Side-chain changes in a minibinder against a Bacillota phosphohydrolase

The starting design is a 66-residue minibinder that rests its third and fourth helices and its C-terminal tail against a metal dependent phosphohydrolase from Bacillota.

Target: MDINAAKEFIIKKHKGQIRLGGEAYSSHPIAVAELMRSKALSEETIITALFHDLLEDTDATEEEILDLSNQKVLKAVKLLTKYDGYVMNEYIDNIKMNKTALCVKLADRIHNLRCAIIANEQFKQKYIAETEKYYIPIGEGTIFEQDLLESLVELKKSL

Starting design: DLVEAARTPEGRERLLELLDTLGDERSRERGKRSFRAMVERGASPEDLARYVDRHLIYAAAGVDIN

Modelled complex:
């Protein structure tokens, strides 16, 4: 698998999408992938992080993802994709059962917590509550536990 | 009142219209599809209202809530 080709693909697929702060949307999966790399996680996990929003937010197909990666990456990306009318506990439980999906989702939440500093107070309050209810418990004992707790504290401080 | 609106078919149509007011086209369509799926499976008026409130808050912020 080629990390540079994967980056080029997500930059193309997310083109025109904007984050809250006005930056290109692709900066988010790139930052999540950097968290994987910084923890010395596998190339599969790095590419899963790059691809984690492709099915959710773009017209990318499962075939395109598979062609640039493998079945493990595709399976994890599918687990990370919220289905229509998803049940949060079911979604979280399915992610928890896949180590790759769990690592990517925790890093995804960490990056979004850090970006939420600039959000309005109503968003911050809801995001803090959601993180405490659903993400703190599945982060316990993982390599992301402390980063998740620290990011949550910083968001709370910004209120 | 979102809960009261969710109790009737007419109110649920108004909630669908409300979901179409904020966010980009992709977010608005996702919100409507999810709401319809929840109605189809018999979600309570309270669960429907909670979904709408959460969706609108996150859609207005523009932050990826995945």
């Amino acid at each position: 698998m080629d990390i540079n080709a994967a980056k080029e693909f997500i930059i193309k697929k997310h083109k025109g999408q904007i984050r809250l702060g006005g930056e290109a949307y692709s900066s988010h999966p790139i930052a999540v992938a950097e968290l994987m790399r910084s923890k010395a996680l596998s190339e599969e996990t790095i590419i899963t992080a790059l691809f984690h929003d492709l099915l959710e937010d773009t017209d990318a197909t499962e075939e395109e993802i598979l062609d640039l990666s493998n079945q493990k990456v595709l399976k994890a990306v599918k687990l990370l994709t919220k289905y229509d009318g998803y049940v949060m506990n079911e979604y979280i439980d399915n992610i928890k059962m896949n180590k790759t999906a769990l690592c990517v989702k925790l890093a995804d939440r960490i990056h979004n917590l850090r970006c939420a500093i600039i959000a309005n107070e109503q968003f911050k309050q809801k995001y803090i509550a959601e993180t405490e209810k659903y993400y703190i418990p599945i982060g316990e004992g993982t390599i992301f536990e402390q980063d998740l707790l620290e990011s949550l504290v910083e968001l709370k401080k910004s209120l | 009142d979102l809960v009261e609106a969710a109790r009737t078919p007419e109110g649920r149509e108004r909630l669908l219209e409300l979901l179409d007011t904020l966010g980009d086209e992709r977010s608005r369509e996702r919100g409507k599809r999810s709401f319809r799926a929840m109605v189809e499976r018999g979600a309570s008026p309270e669960d429907l209202a909670r979904y709408v409130d959460r969706h609108l808050i996150y859609a207005a912020a523009g932050v990826d809530i995945n």

Helix 3 of the binder faces target loops carrying Glu56, Asp57, Asp84 and Gly85. Helix 4 lies along the target helix bearing Phe123, Lys126, Tyr127 and Glu130, and the tail reaches the target's Leu20 and Lys105. All structures and binding changes here are computational predictions, not observations. Each variant carries one change in the binder and is compared with the reference, the best design up to that point.

What does S34Q do in helix 3, where Ser34 touches the target's Asp84 and hydrogen bonds to the Gly85 backbone? Computed binding goes down, so serine stays. The variant cannot be placed reliably on the target, but a plausible reading is that glutamine is too long for so close an approach to the loop.

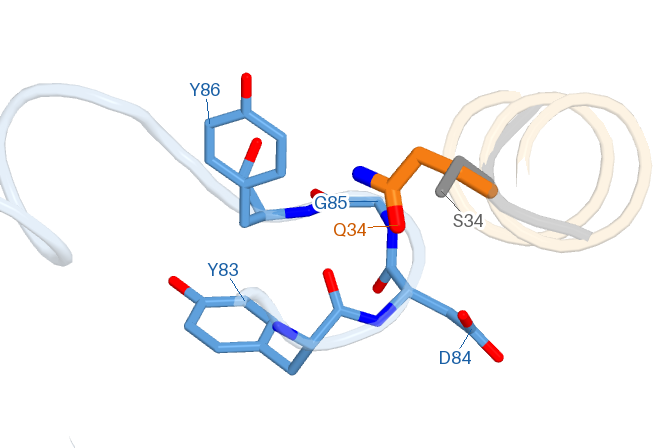
S34Q laid onto the reference pose near Asp84 and Gly85, with the old side chain gray, the new one orange and target residues blue. The close-ups each come from a single predicted structure, whose polar contacts are dashed; the text follows the consensus of the predictions, so the two can differ.

Glu40, also in helix 3, has no lasting contact with the target, so how does E40A fare? It ranks higher and becomes the reference. Alanine makes no steady contact either, leaving the gain unexplained by the interface. It may stabilize the helix, or the binder may benefit from shedding negative charge while facing acidic loops.

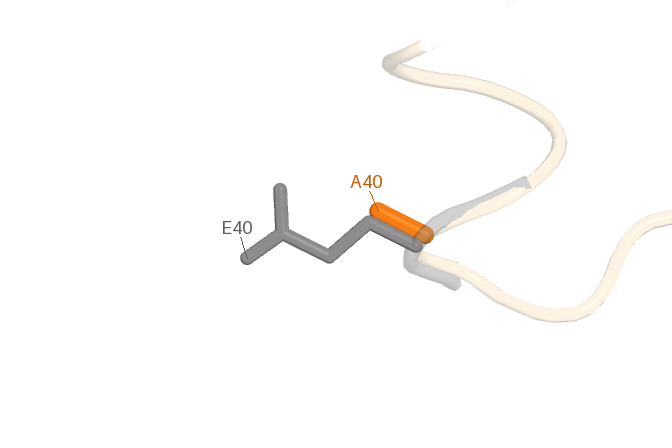
E40A, with no target residue close enough to draw.

What follows from R30F, at a helix 3 arginine that forms a salt bridge with the target's Asp57? Predicted affinity decreases sharply, and the change is dropped. No trustworthy pose emerges. Phenylalanine probably leaves the carboxylate without a partner while setting a nonpolar ring against a charged surface.

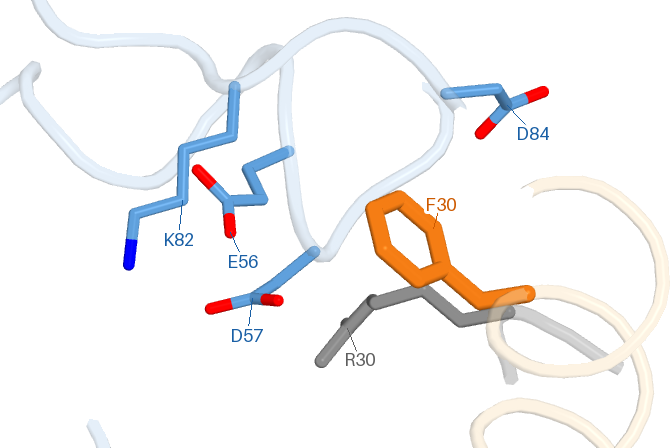
R30F laid onto the reference pose, near the target's Glu56 and Asp57.

A turn earlier, Arg26 rests against the same Asp57 and pairs with its charge. What is the effect of R26K? The variant ranks about level, and the reference stands. Lysine hydrogen bonds to the Asp57 backbone instead. Elsewhere, the binder's Arg41 gains a salt bridge with the target's Glu90, while its Arg50 nears the like-charged Lys133. The guanidinium group at position 26 seems dispensable.

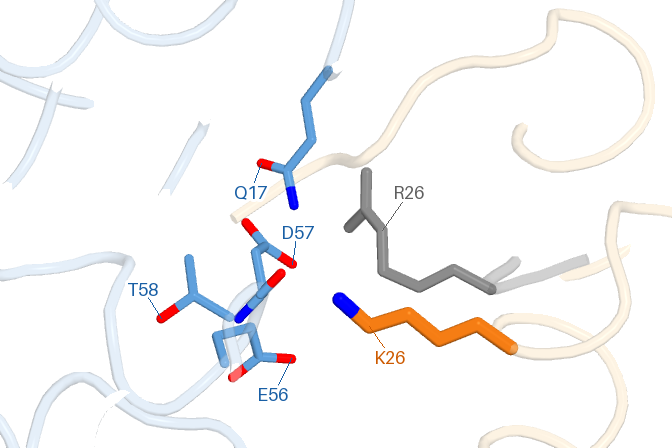
R26K beside the target's Gln17, Glu56, Asp57 and Thr58.

In helix 4, Ile57 nestles against the target's Gln122, Phe123 and Lys126. How does I57K compare? It ranks far lower and is set aside. Its placement is uncertain, but lysine would replace a branched hydrophobic contact and bring positive charge next to Lys126, both likely costs.

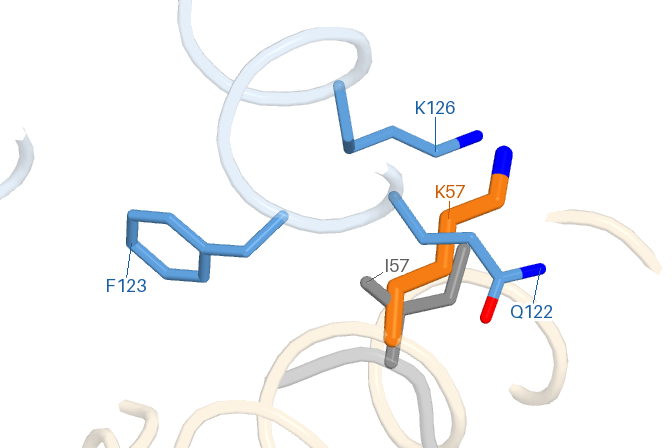
I57K laid onto the reference pose, with the target's Gln122, Phe123 and Lys126.

What about I65F in the tail, where Ile65 touches the target's Asn112, Phe123 and Tyr127? Computed binding goes up, and this variant takes over as the reference. Phenylalanine keeps those neighbors and also reaches Arg19, Cys115 and Ala116, suggesting that the ring fills a pocket that isoleucine only partly occupies. The binder's Asn66 gains a backbone hydrogen bond to the target's Lys82, while Tyr58 loses touch with Lys126.

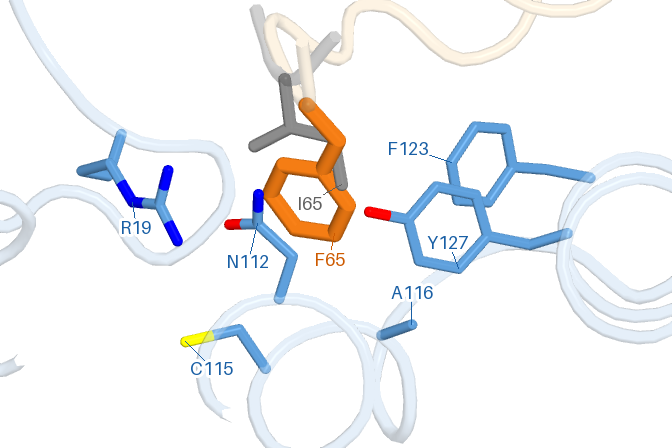
I65F among the target's Arg19, Asn112, Cys115, Ala116, Phe123 and Tyr127.

Arg33 in helix 3 lies against the target's Asp84 and forms a salt bridge with it. Where does R33G leave the design? Predicted affinity decreases steeply, so arginine is kept. The modelled arrangement is unreliable. Glycine can offer neither charge pairing nor side-chain packing, and its flexibility may also loosen the helix.

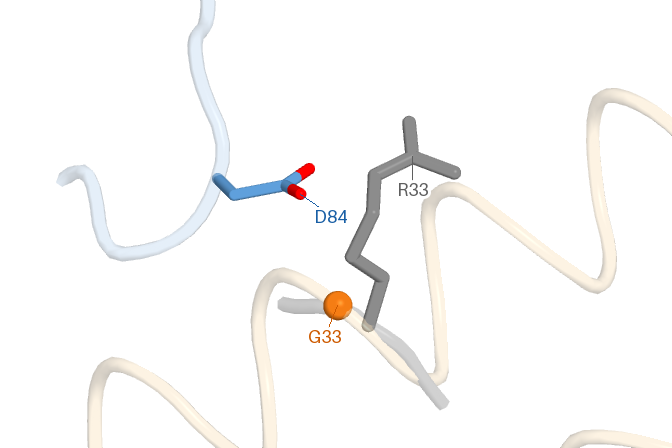
R33G and the target's Asp84.

What comes of Y58L, given that Tyr58 in helix 4 contacts the target's Phe123, Tyr127 and Glu130 and hydrogen bonds to that glutamate? The change is expected to hurt badly and is not adopted. There is no dependable pose to inspect. Leucine is hydrophobic but lacks both the broad ring and the hydroxyl, and this variant cannot tell which matters more.

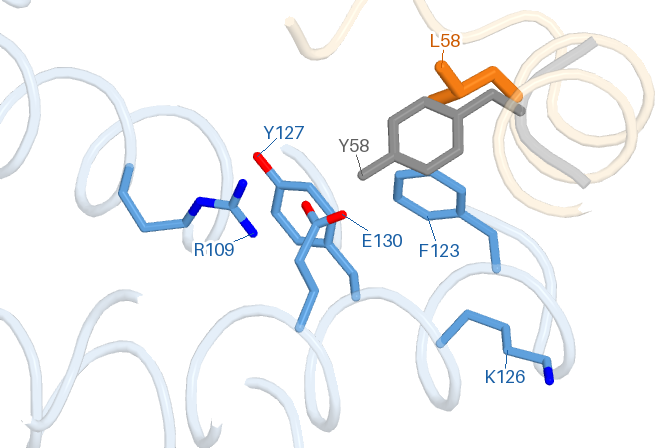
Y58L near the target's Phe123, Lys126, Tyr127 and Glu130.

Ala60, late in helix 4, only grazes the target's Asn120. Does A60V make a difference? Computed binding is essentially unchanged, and alanine remains. Valine finds no steady partner, as might be expected at the rim of an interface. The tail gains backbone hydrogen bonds to the target's Arg19 and Tyr127 but loses Glu56, and Arg54 parts from Lys126, with no net benefit.

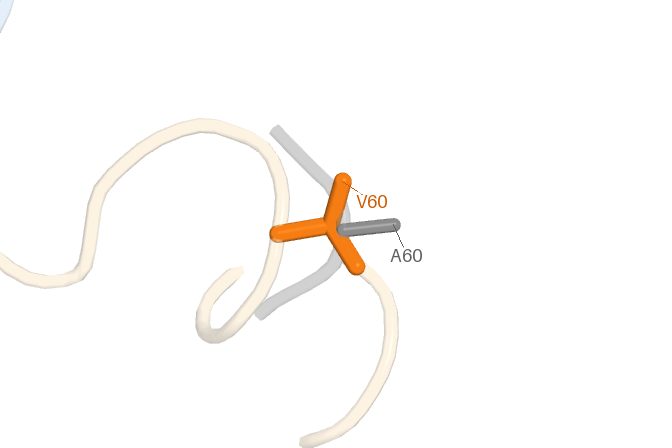
A60V, with no target residue near enough to be shown.

How does the design respond to M38L in helix 3, where Met38 leans on the target's Gly85? Predicted affinity increases, making this the new reference. Leucine touches the same glycine, and the binder's Phe65 gains a backbone hydrogen bond to Tyr127, while Arg54 and Asn66 stop packing against Lys126 and Glu56, respectively. These shifts give no clear explanation, though the less flexible leucine may hold helix 3 more steadily.

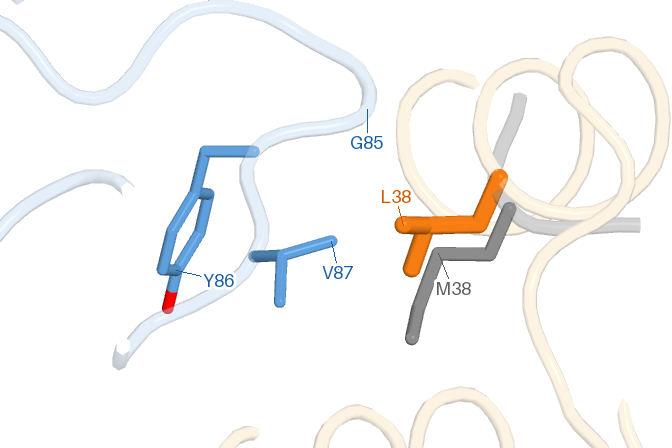
M38L next to the target's Gly85, Tyr86 and Val87.

What happens with I57G, which removes the helix 4 side chain lying against the target's Gln122, Phe123 and Lys126? Computed binding goes down a long way, and Ile57 is retained. Again the binder cannot be positioned with confidence. Since glycine adds no charge, repulsion cannot account for both results here; the common factor is probably the loss of a well-fitted hydrophobic side chain.

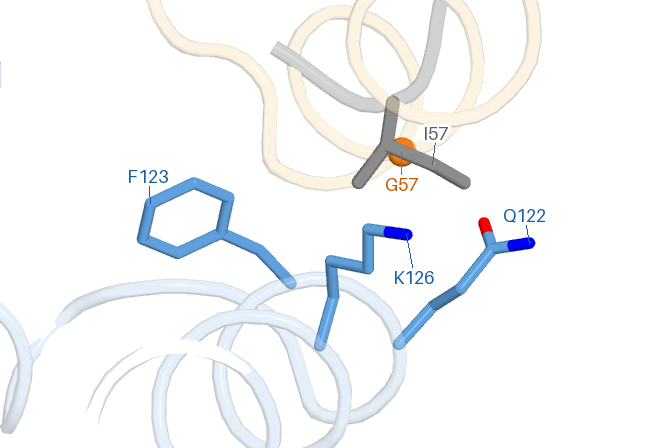
I57G laid onto the reference pose, facing the target's Gln122, Phe123 and Lys126.

Arg41 in helix 3 hydrogen bonds to the backbone of the target's Gly85 and forms a salt bridge with Glu90. What does R41Q bring? The variant ranks much lower and goes no further. Its pose is in doubt. Glutamine can donate hydrogen bonds, but being shorter and neutral it is unlikely to serve both partners.

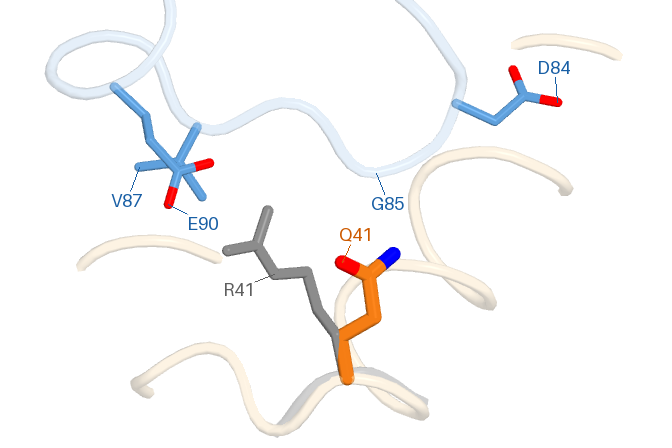
R41Q laid onto the reference pose, near the target's Gly85, Val87 and Glu90.

Arg54 in helix 4 hydrogen bonds to the target's Tyr86, touches Met88 and pairs with Glu130, while sitting near the positive Lys82 and Arg109. How does R54W turn out? Predicted affinity decreases greatly, and the reference holds. Tryptophan lies against Lys126 and Glu130, giving up the Tyr86 bond, the Met88 contact and the salt bridge. The tail also shifts, with Val63 trading Phe123 for Arg19, Phe65 leaving Arg19 and Asn66 losing its bond to Glu56. Any relief from like charges is apparently outweighed by a poor fit in this polar site.

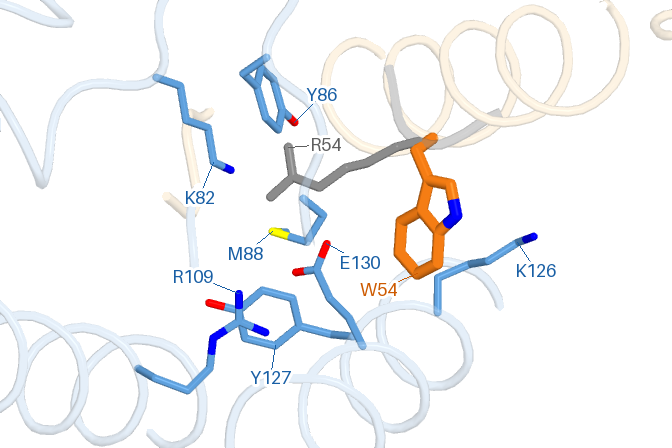
R54W amid the target's Lys82, Tyr86, Met88, Arg109, Lys126 and Glu130.

What does R33K do to the helix 3 position that contacts the target's Asp84 and pairs with its charge? It is expected to hurt, so Arg33 stays. Lysine preserves both interactions, while in the tail Phe65 gains a backbone hydrogen bond to Asn112 and Asn66 loses its bond to Glu56. The contacts do not clearly account for the decline. With glycine faring much worse, charge seems useful here, and arginine's flat guanidinium may grip the carboxylate better than an amine.

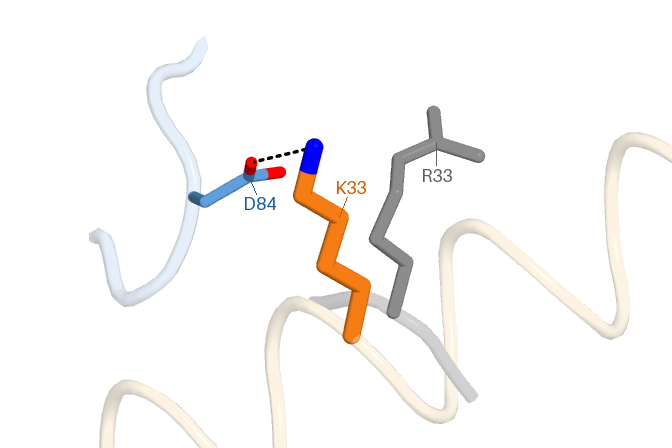
R33K opposite the target's Asp84.

And R30K, where Arg30 hydrogen bonds to the backbone of the target's Glu56 and forms a salt bridge with Asp57? Predicted affinity holds about steady, and the reference is unaltered. Lysine pairs with Glu56 instead, and the binder's Ile57 slips away from Gln122. Taken with the phenylalanine result, this suggests that the acidic patch wants a positive charge but accepts different geometries.

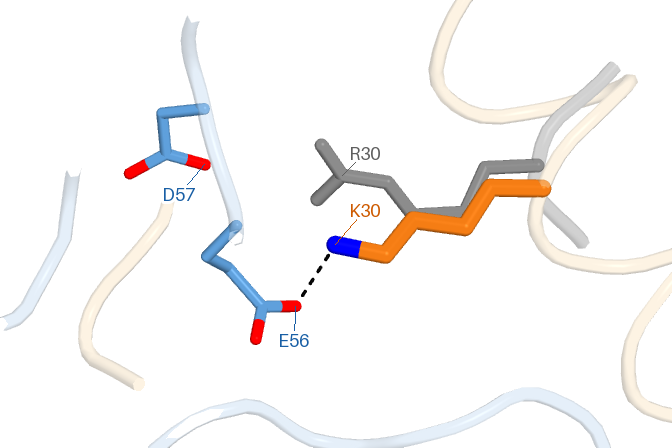
R30K with the target's Glu56 and Asp57.

How does R41K fare at the helix 3 site that links the target's Gly85 backbone and Glu90? Computed binding goes down, and the change is left behind. Lysine keeps both the hydrogen bond and the salt bridge, although the binder's Asn66 loses its bond to Glu56. The drop is smaller than with glutamine, consistent with a need for charge. Arginine's advantage is not evident from the contacts, but its broader head may span the two partners more comfortably.

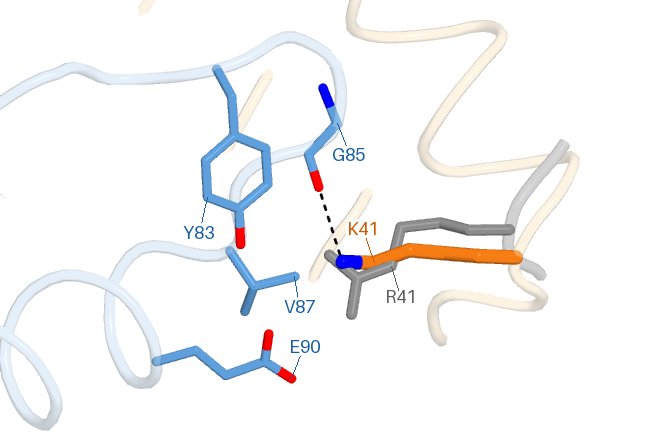
R41K near the target's Tyr83, Gly85, Val87 and Glu90.

Arg50 in helix 4 has no persistent partner on the target. What results from reversing its charge with R50D? The variant ranks higher and becomes the reference. Aspartate hydrogen bonds to the target's Tyr134, and its charge probably suits nearby Lys133 better. The binder's Asp47 now touches Val87, and Tyr58 rests against Glu130. Arg54 settles against Tyr86, leaving Lys82 and Arg109 and giving up its Glu130 salt bridge, which therefore seems not to be essential.

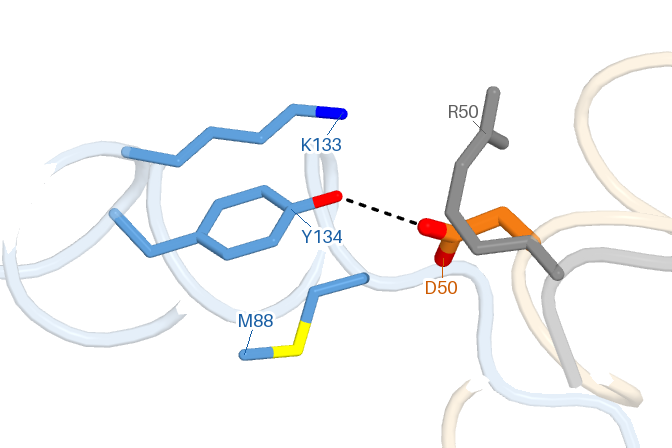
R50D near the target's Met88, Lys133 and Tyr134.

The best design overall combines E40A, I65F, M38L and R50D. It ranks far higher than the start, and its interface is predicted with confidence.

Final design: DLVEAARTPEGRERLLELLDTLGDERSRERGKRSFRALVARGASPEDLADYVDRHLIYAAAGVDFN

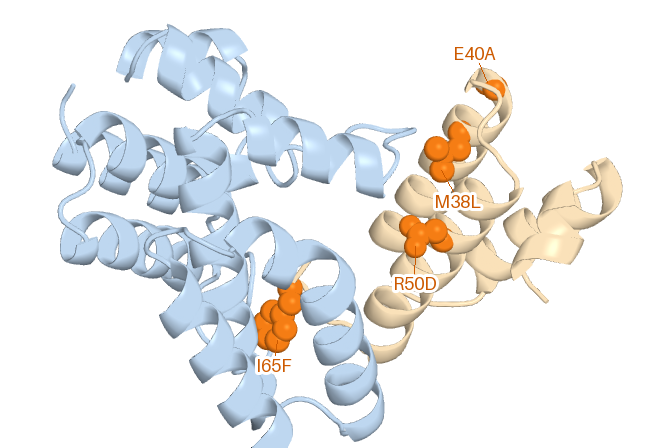
The final complex, with the target pale blue, the binder pale orange and side chains that differ from the start as orange spheres.

The predictions favor a binder that brings positive charge to the target's acidic residues and well-fitted hydrophobic groups to the area around its Phe123. In helix 3, that means arginine or lysine at position 30 for Glu56 and Asp57, arginine at 33 for Asp84, and arginine at 41 for Gly85 and Glu90. Beside the target's Gly85, serine is preferred to glutamine at 34 and leucine to methionine at 38, while alanine does better than glutamate at 40, away from the contacts.

In helix 4 and the tail, the predictions favor Ile57 and Tyr58 against the target's Phe123, Phe65 in the pocket lined by Cys115, Ala116 and Tyr127, Arg54 reaching Tyr86, and Asp50 facing Tyr134. Binder positions 26 and 60 tolerate the conservative changes tried. The computed results argue against removing the positive charges at 30, 33 and 41, shortening the latter two to lysine, putting tryptophan at 54, placing lysine or glycine at 57, or trading the tyrosine ring at 58 for leucine.